# A minibinder for a DUF4287 domain-containing protein

The target was a DUF4287 domain-containing protein.

Target sequence: MRTEAIENGTDRSWAEWLTFFDRIGAASLDHAALARAVEADGQVTGWWAQAVVIHYEQETGRRVEGQVTGGKFAANASKTVPGDLDEGLARWVALVSDDDAFGGVPLDAEPSSSATEKWRYWRCPLADGSRIQVTVSAKDGGKVVVAVQHDRLESAEDRDRWKAYWRERLTGL

Starting binder sequence: SPKEKRRAKIVEAIYDLQLAPLEHVSPEEILAEINYQLGLTPSEMKGVLRILTFIKESGKTLSREDINLLMKAHERDQ

Backbone model:
Amino acid sequence: MRTEAIENGTDRSWAEWLTFFDRIGAASLDHAALARAVEADGQVTGWWAQAVVIHYEQETGRRVEGQVTGGKFAANASKTVPGDLDEGLARWVALVSDDDAFGGVPLDAEPSSSATEKWRYWRCPLADGSRIQVTVSAKDGGKVVVAVQHDRLESAEDRDRWKAYWRERLTGL
Amino acid sequence: SPKEKRRAKIVEAIYDLQLAPLEHVSPEEILAEINYQLGLTPSEMKGVLRILTFIKESGKTLSREDINLLMKAHERDQ
Repeated sequence: MRTEAIENGTDRSWAEWLTFFDRIGAASLDHAALARAVEADGQVTGWWAQAVVIHYEQETGRRVEGQVTGGKFAANASKTVPGDLDEGLARWVALVSDDDAFGGVPLDAEPSSSATEKWRYWRCPLADGSRIQVTVSAKDGGKVVVAVQHDRLESAEDRDRWKAYWRERLTGL
Repeated sequence: SPKEKRRAKIVEAIYDLQLAPLEHVSPEEILAEINYQLGLTPSEMKGVLRILTFIKESGKTLSREDINLLMKAHERDQ
């Protein structure tokens, strides 16, 4: 992950932040204590204190990238296809319209679609409590990106398995 | 609380739109979509844009909890 945003926003190099965290004994401090220590240093706003601590925790393995509330995970995959937003959504719907389950997990409700001026959405809850959201957004050159987000997954292993599943399904798009 | 419920809606919108599209869609375009959905105040627009810009520049995916922490901090700093 890139550190330039933090370095520019805090006027301090990432190496200097790591020295700071080592100096305060960061390994024994929780998120709130880390954020208070960064704020007490007095050189950054509360917002940047949170951003710095989040990055530190991700880099040191204390915070999993993409982890959601309660330890839940999200898998994502995408594919660029030719056409406009409506055509991209239609290709996705055609790909999945005959399925009454994904990866052996039944649907919990009928899928729904929606649209705004520049976006198309498709959503489907699954019986295991997970959910699928698909977005279609424009890309230069008469193309669209069809992006699948499958969240509320119980483990990183589930995330990796579902990511592989959606990558394979997207080959048929 | 009403404030917490409002923030949760904003956090969910950021979370839902942060994924693969950010390589192809600017933070400003995503802000415009969120504003279309929710009708943001000027302060909310600043906070949302700041978070989206950070996501794009850092190349990271943030959890709902991370986004909530940043949005709360924005509110406190205002």

All structures and effects on binding described here came from computation, not from experiment.

## Helix 4 and the loop before it

The first step, A73N in binder helix 4, was predicted to be neutral. The alanine had rested against target W47, and the asparagine kept that contact while also reaching target G46. Elsewhere, binder H24 and T61 gained hydrogen bonds to target S137 and E65, respectively. These additions brought no evident advantage, and the starting design remained the baseline, the best design so far.

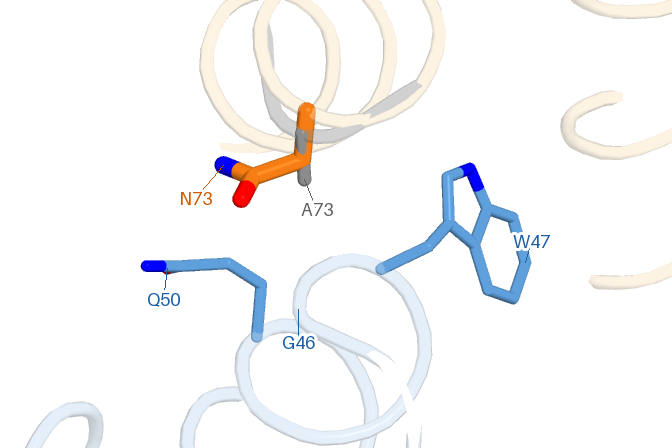
A73N beside target G46, W47 and Q50, with the old side chain in gray, the new one in orange and target residues in blue. Here and below, any dashes link polar atoms that lie close in one sampled model; the discussion ignores those that don't recur across predictions.

With S63H, in the loop before helix 4, predicted affinity rose. The serine had lain against target V68, whereas the histidine met target G71. Glycine leaves its backbone exposed, so the larger, flat ring may have found a surface that serine could not reach. S63H entered the baseline.

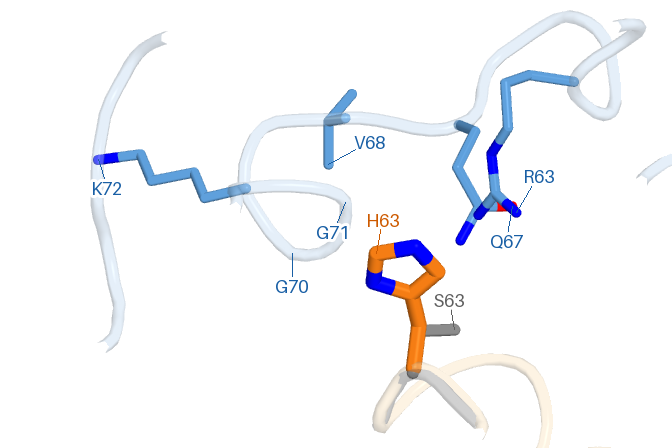
S63H near target Q67, V68, G70 and G71.

The helix 4 pair L70R/R76A was predicted to be severely damaging. Binder L70 had nestled among target W47, Q50, A51 and I54, with a backbone hydrogen bond to W47; arginine retained only the packing against W47 and A51. Binder F54 also lost target A51. Position 76 had no stable partner in either the baseline or the variant, so the likelier cause was a charge placed in a largely nonpolar site, although the changes were not tested separately. Neither was kept.

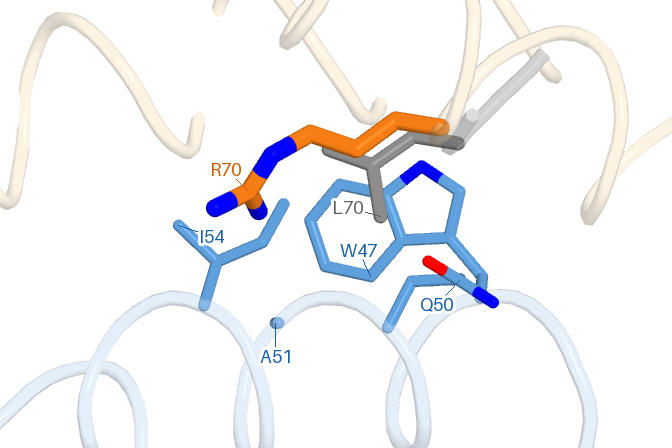
L70R among target W47, Q50, A51 and I54.

## The surface around target W119

V25E, in the loop between binder helices 1 and 2, was predicted to weaken binding. Like valine, glutamate lay against target W119, and it added a hydrogen bond to target S137. That bond may not have repaid the cost of stripping water from a carboxylate beside an aromatic ring. The baseline retained valine.

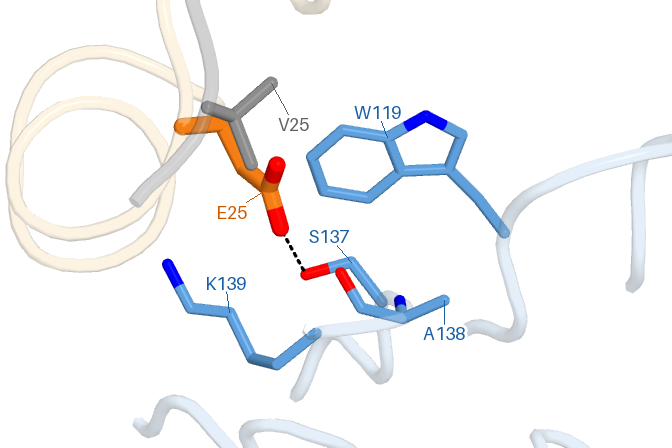
V25E beside target W119, S137, A138 and K139.

The next step combined V25H/R50Q, in the same loop and in helix 3, and predicted binding was improved. Binder H25 preserved the contact with target W119 while both packing against and hydrogen-bonding to target S137. Binder Q50 leaned on target W47 as the arginine had, and binder Y36 gained target E117. A mostly uncharged ring plausibly suited position 25 better than glutamate, but the gain could have come from either change. Both were carried forward.

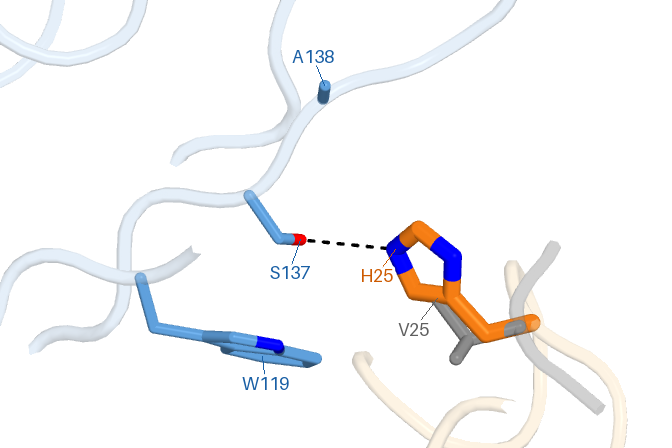
V25H beside target W119, S137 and A138.

With H25W/I51N, again in the loop and helix 3, predicted affinity fell sharply. The tryptophan touched target K118 and W119 but gave up the histidine's interactions with target S137, and binder P21 came away from W119. Meanwhile, binder N51 only grazed target W47, which the isoleucine had packed against. Excess bulk at one site, lost packing at the other, or both could have been responsible. The pair was discarded.

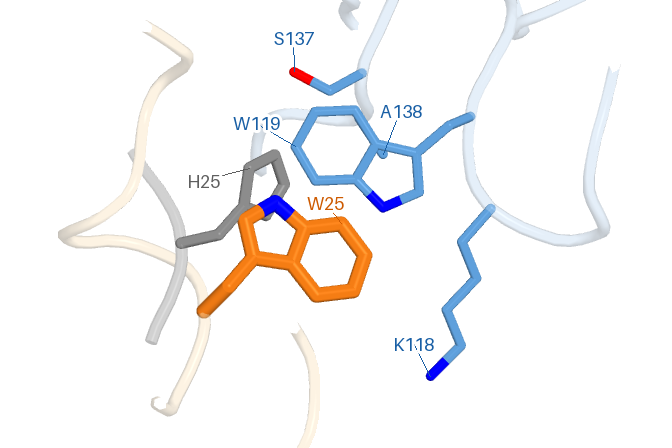
H25W near target K118, W119 and S137.

E33Y, in helix 2, was predicted to be strongly deleterious. The glutamate had hydrogen-bonded to target T116 and Y121 and packed against T116 and W119. Tyrosine kept only the W119 contact, while binder H25 lost W119 and binder D16 lost target Q133. A compact carboxylate can accept hydrogen bonds from neighboring hydroxyl groups, an arrangement the bulky ring probably could not reproduce. E33 stayed.

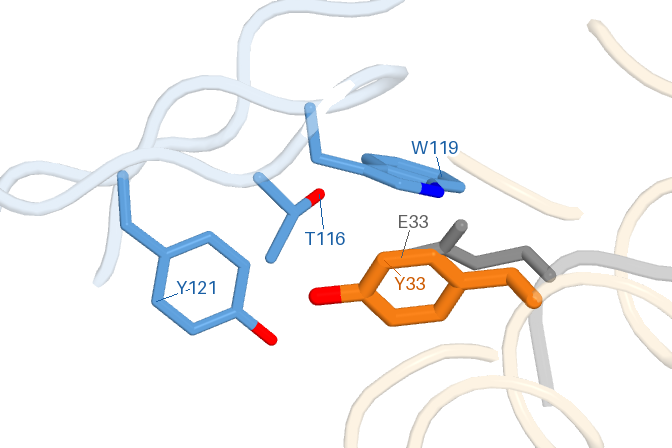
E33Y facing target T116, W119 and Y121.

Another change at that position, E33R, greatly reduced predicted binding. Arginine lay against target W119 and Y121 and still hydrogen-bonded to Y121, but it lost target T116. Binder Q37 also lost its bond to Y121, and binder L17 its contact with W119. Both replacements had thus broken the link to T116, suggesting that glutamate's bridge between T116 and Y121 mattered. The baseline was unaltered.

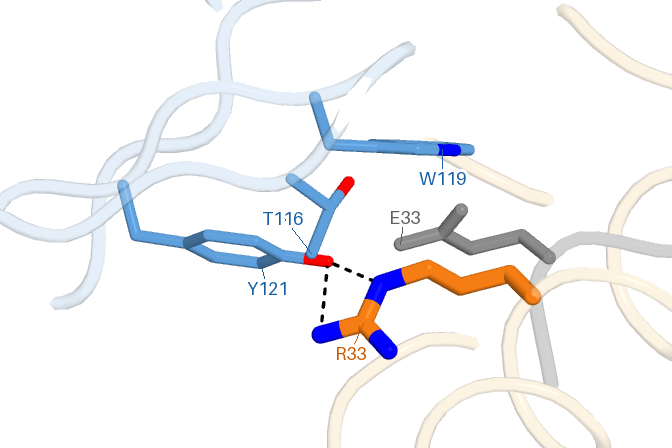
E33R facing target T116, W119 and Y121.

## Contacts across the helices and loops

E57G, in helix 3, was predicted to be tolerated. A backbone hydrogen bond to target R2 gave way to marginal contact with target R2 and A5, and binder H63 lost a contact it had by then formed with target G66. These interactions apparently contributed little. With no predicted gain, the change was not adopted.

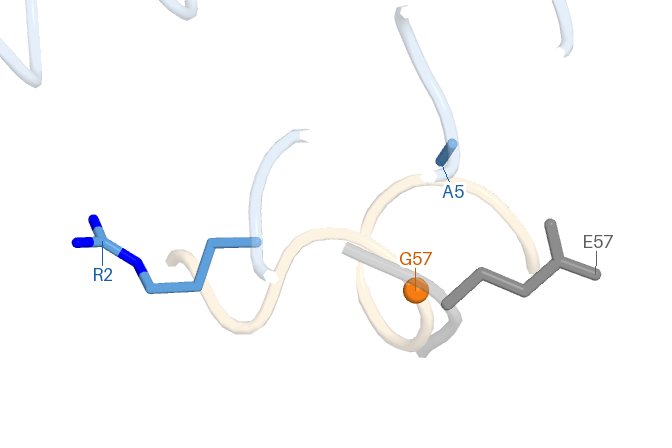
E57G near target R2 and A5.

In helix 2, I30F/Y36N was predicted to weaken binding markedly. Phenylalanine met target W119 as isoleucine had, but the short asparagine scarcely reached target T116 and E117, which the tyrosine had covered. Binder P21 lost W119, and binder H25 lost its packing against target S137. The larger residue at position 30 may have crowded its neighbors, or the smaller one at 36 may have left useful surface bare. Both changes were dropped.

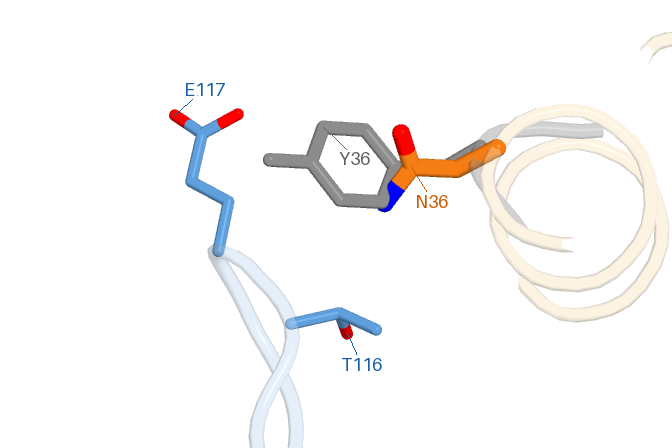
Y36N beside target T116 and E117.

Predicted affinity fell with L62P/A73S, which altered helix 4 and the loop before it. Binder S73 kept alanine's contact with target W47 and added hydrogen bonds to the backbone of target G46 and W47. Position 62 made only glancing contact before and after, but nearby binder K60 lost its hydrogen bonds to target H55 and Q58. Proline restricts the backbone and may have reshaped the loop, though a cost from the serine could not be excluded. The baseline stood.

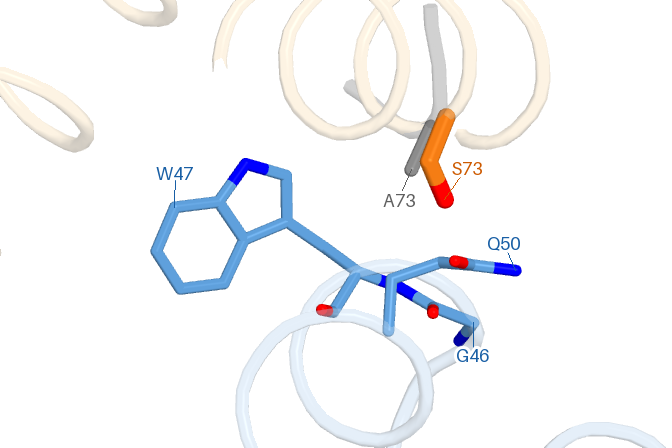
A73S beside target G46, W47 and Q50.

Y15S/H24W, in helix 1, left predicted binding essentially unchanged. Binder Y15 had only brushed target A74, Q149 and D151, so serine probably sacrificed little. At position 24, tryptophan kept the contact with target V145, packed against target K139 instead of hydrogen-bonding to it, and formed a hydrogen bond with target S78. Each change may have been harmless, or their effects may have canceled. Neither was retained.

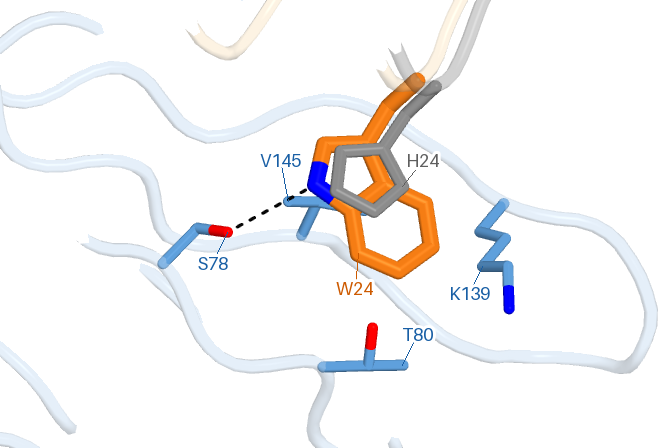
H24W among target S78, T80, K139 and V145.

R64K, in helix 4, was predicted to be neutral. The arginine had formed a salt bridge with target D151 while lying close to the positive charges of target R131 and R152. Lysine lost the bridge and remained near those like charges. The bridge may have been worth little in such mixed surroundings, and R64 stayed in the baseline.

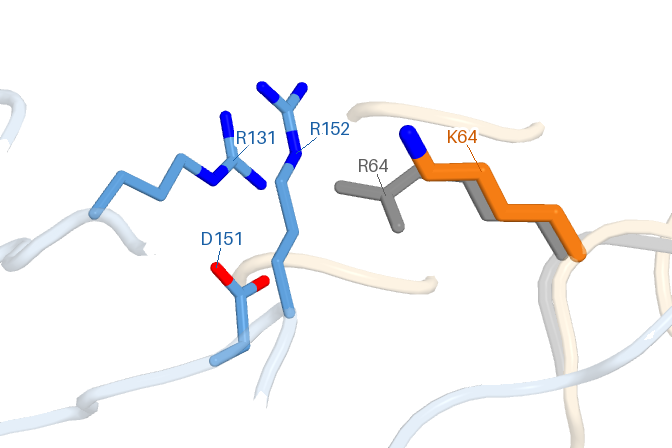
R64K near target R131, D151 and R152.

## The target helix bearing W47 and Q50

L69Q, also in binder helix 4, was predicted to be tolerated. Leucine had touched target H31 and Q50, whereas glutamine touched only Q50. Both partners are polar, which may explain why a hydrophobic side chain was dispensable here. The change was not carried forward.

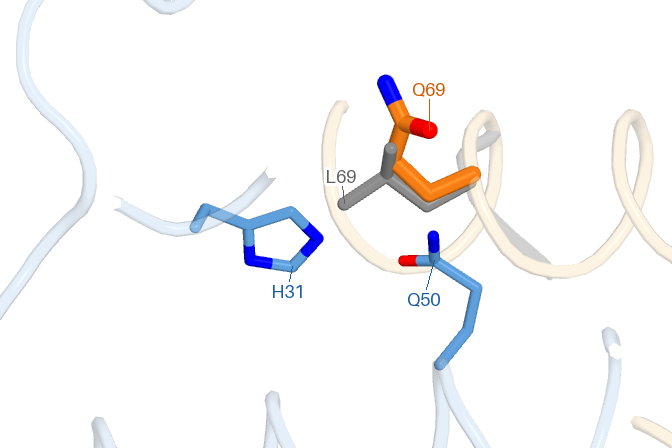
L69Q beside target H31 and Q50.

I51T, in helix 3, was predicted to strengthen binding. Isoleucine's packing against target W47 was replaced by a hydrogen bond to it. Threonine keeps isoleucine's branching near the backbone and adds a hydroxyl, so it may have positioned a polar group as asparagine had not. Binder A73 shifted from target W47 to G46, and binder D77 engaged target T45 and G46, while binder K56 and L70 lost backbone hydrogen bonds to the target. The new A73 and D77 contacts had also appeared with H25W/I51N, so they did not guarantee a gain. I51T joined the baseline.

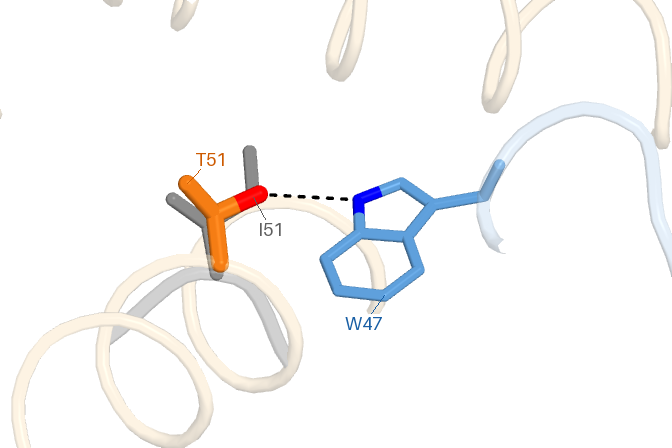
I51T beside target W47.

## The interface as a whole

The best design carried V25H/R50Q/I51T/S63H. Its predicted binding was greatly improved over the start, and its interface was modeled with confidence.

Final binder sequence: SPKEKRRAKIVEAIYDLQLAPLEHHSPEEILAEINYQLGLTPSEMKGVLQTLTFIKESGKTLHREDINLLMKAHERDQ

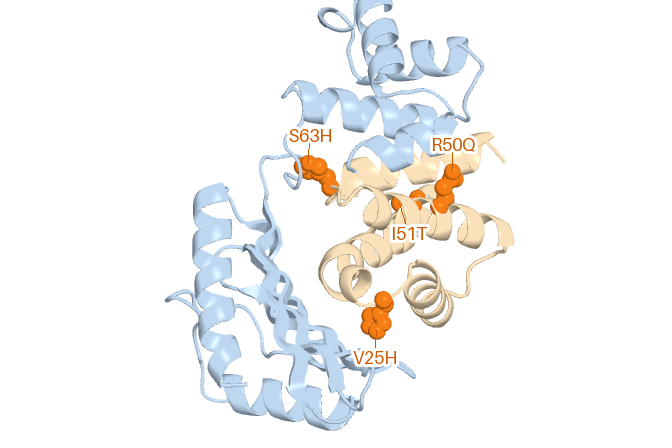
The final complex, with the target in pale blue, the binder in pale orange and side chains that differ from the start as orange spheres.

The predictions favored a binder that enclosed both target W119 and target W47. Around W119, this meant nonpolar side chains at binder positions 17, 21 and 30, with glutamate at 33 bridging target T116 and Y121. Around W47, it meant hydrophobic F54 and L70 on the binder, with a small hydrogen-bonding threonine at 51. Histidine was favored at loop position 63, and at 25 when paired with glutamine at 50. Binder positions 57, 64 and 69 each tolerated the replacement tried.

The predictions argued against glutamate at 25 and tyrosine or arginine at 33. Paired changes also cast suspicion, less certainly, on a charge at 70, large aromatic rings at 25 or 30, asparagine at 36 or 51, and proline at 62. An added hydrogen bond was not enough in itself: its predicted value appeared to depend on whether the side chain's size and charge also suited the site.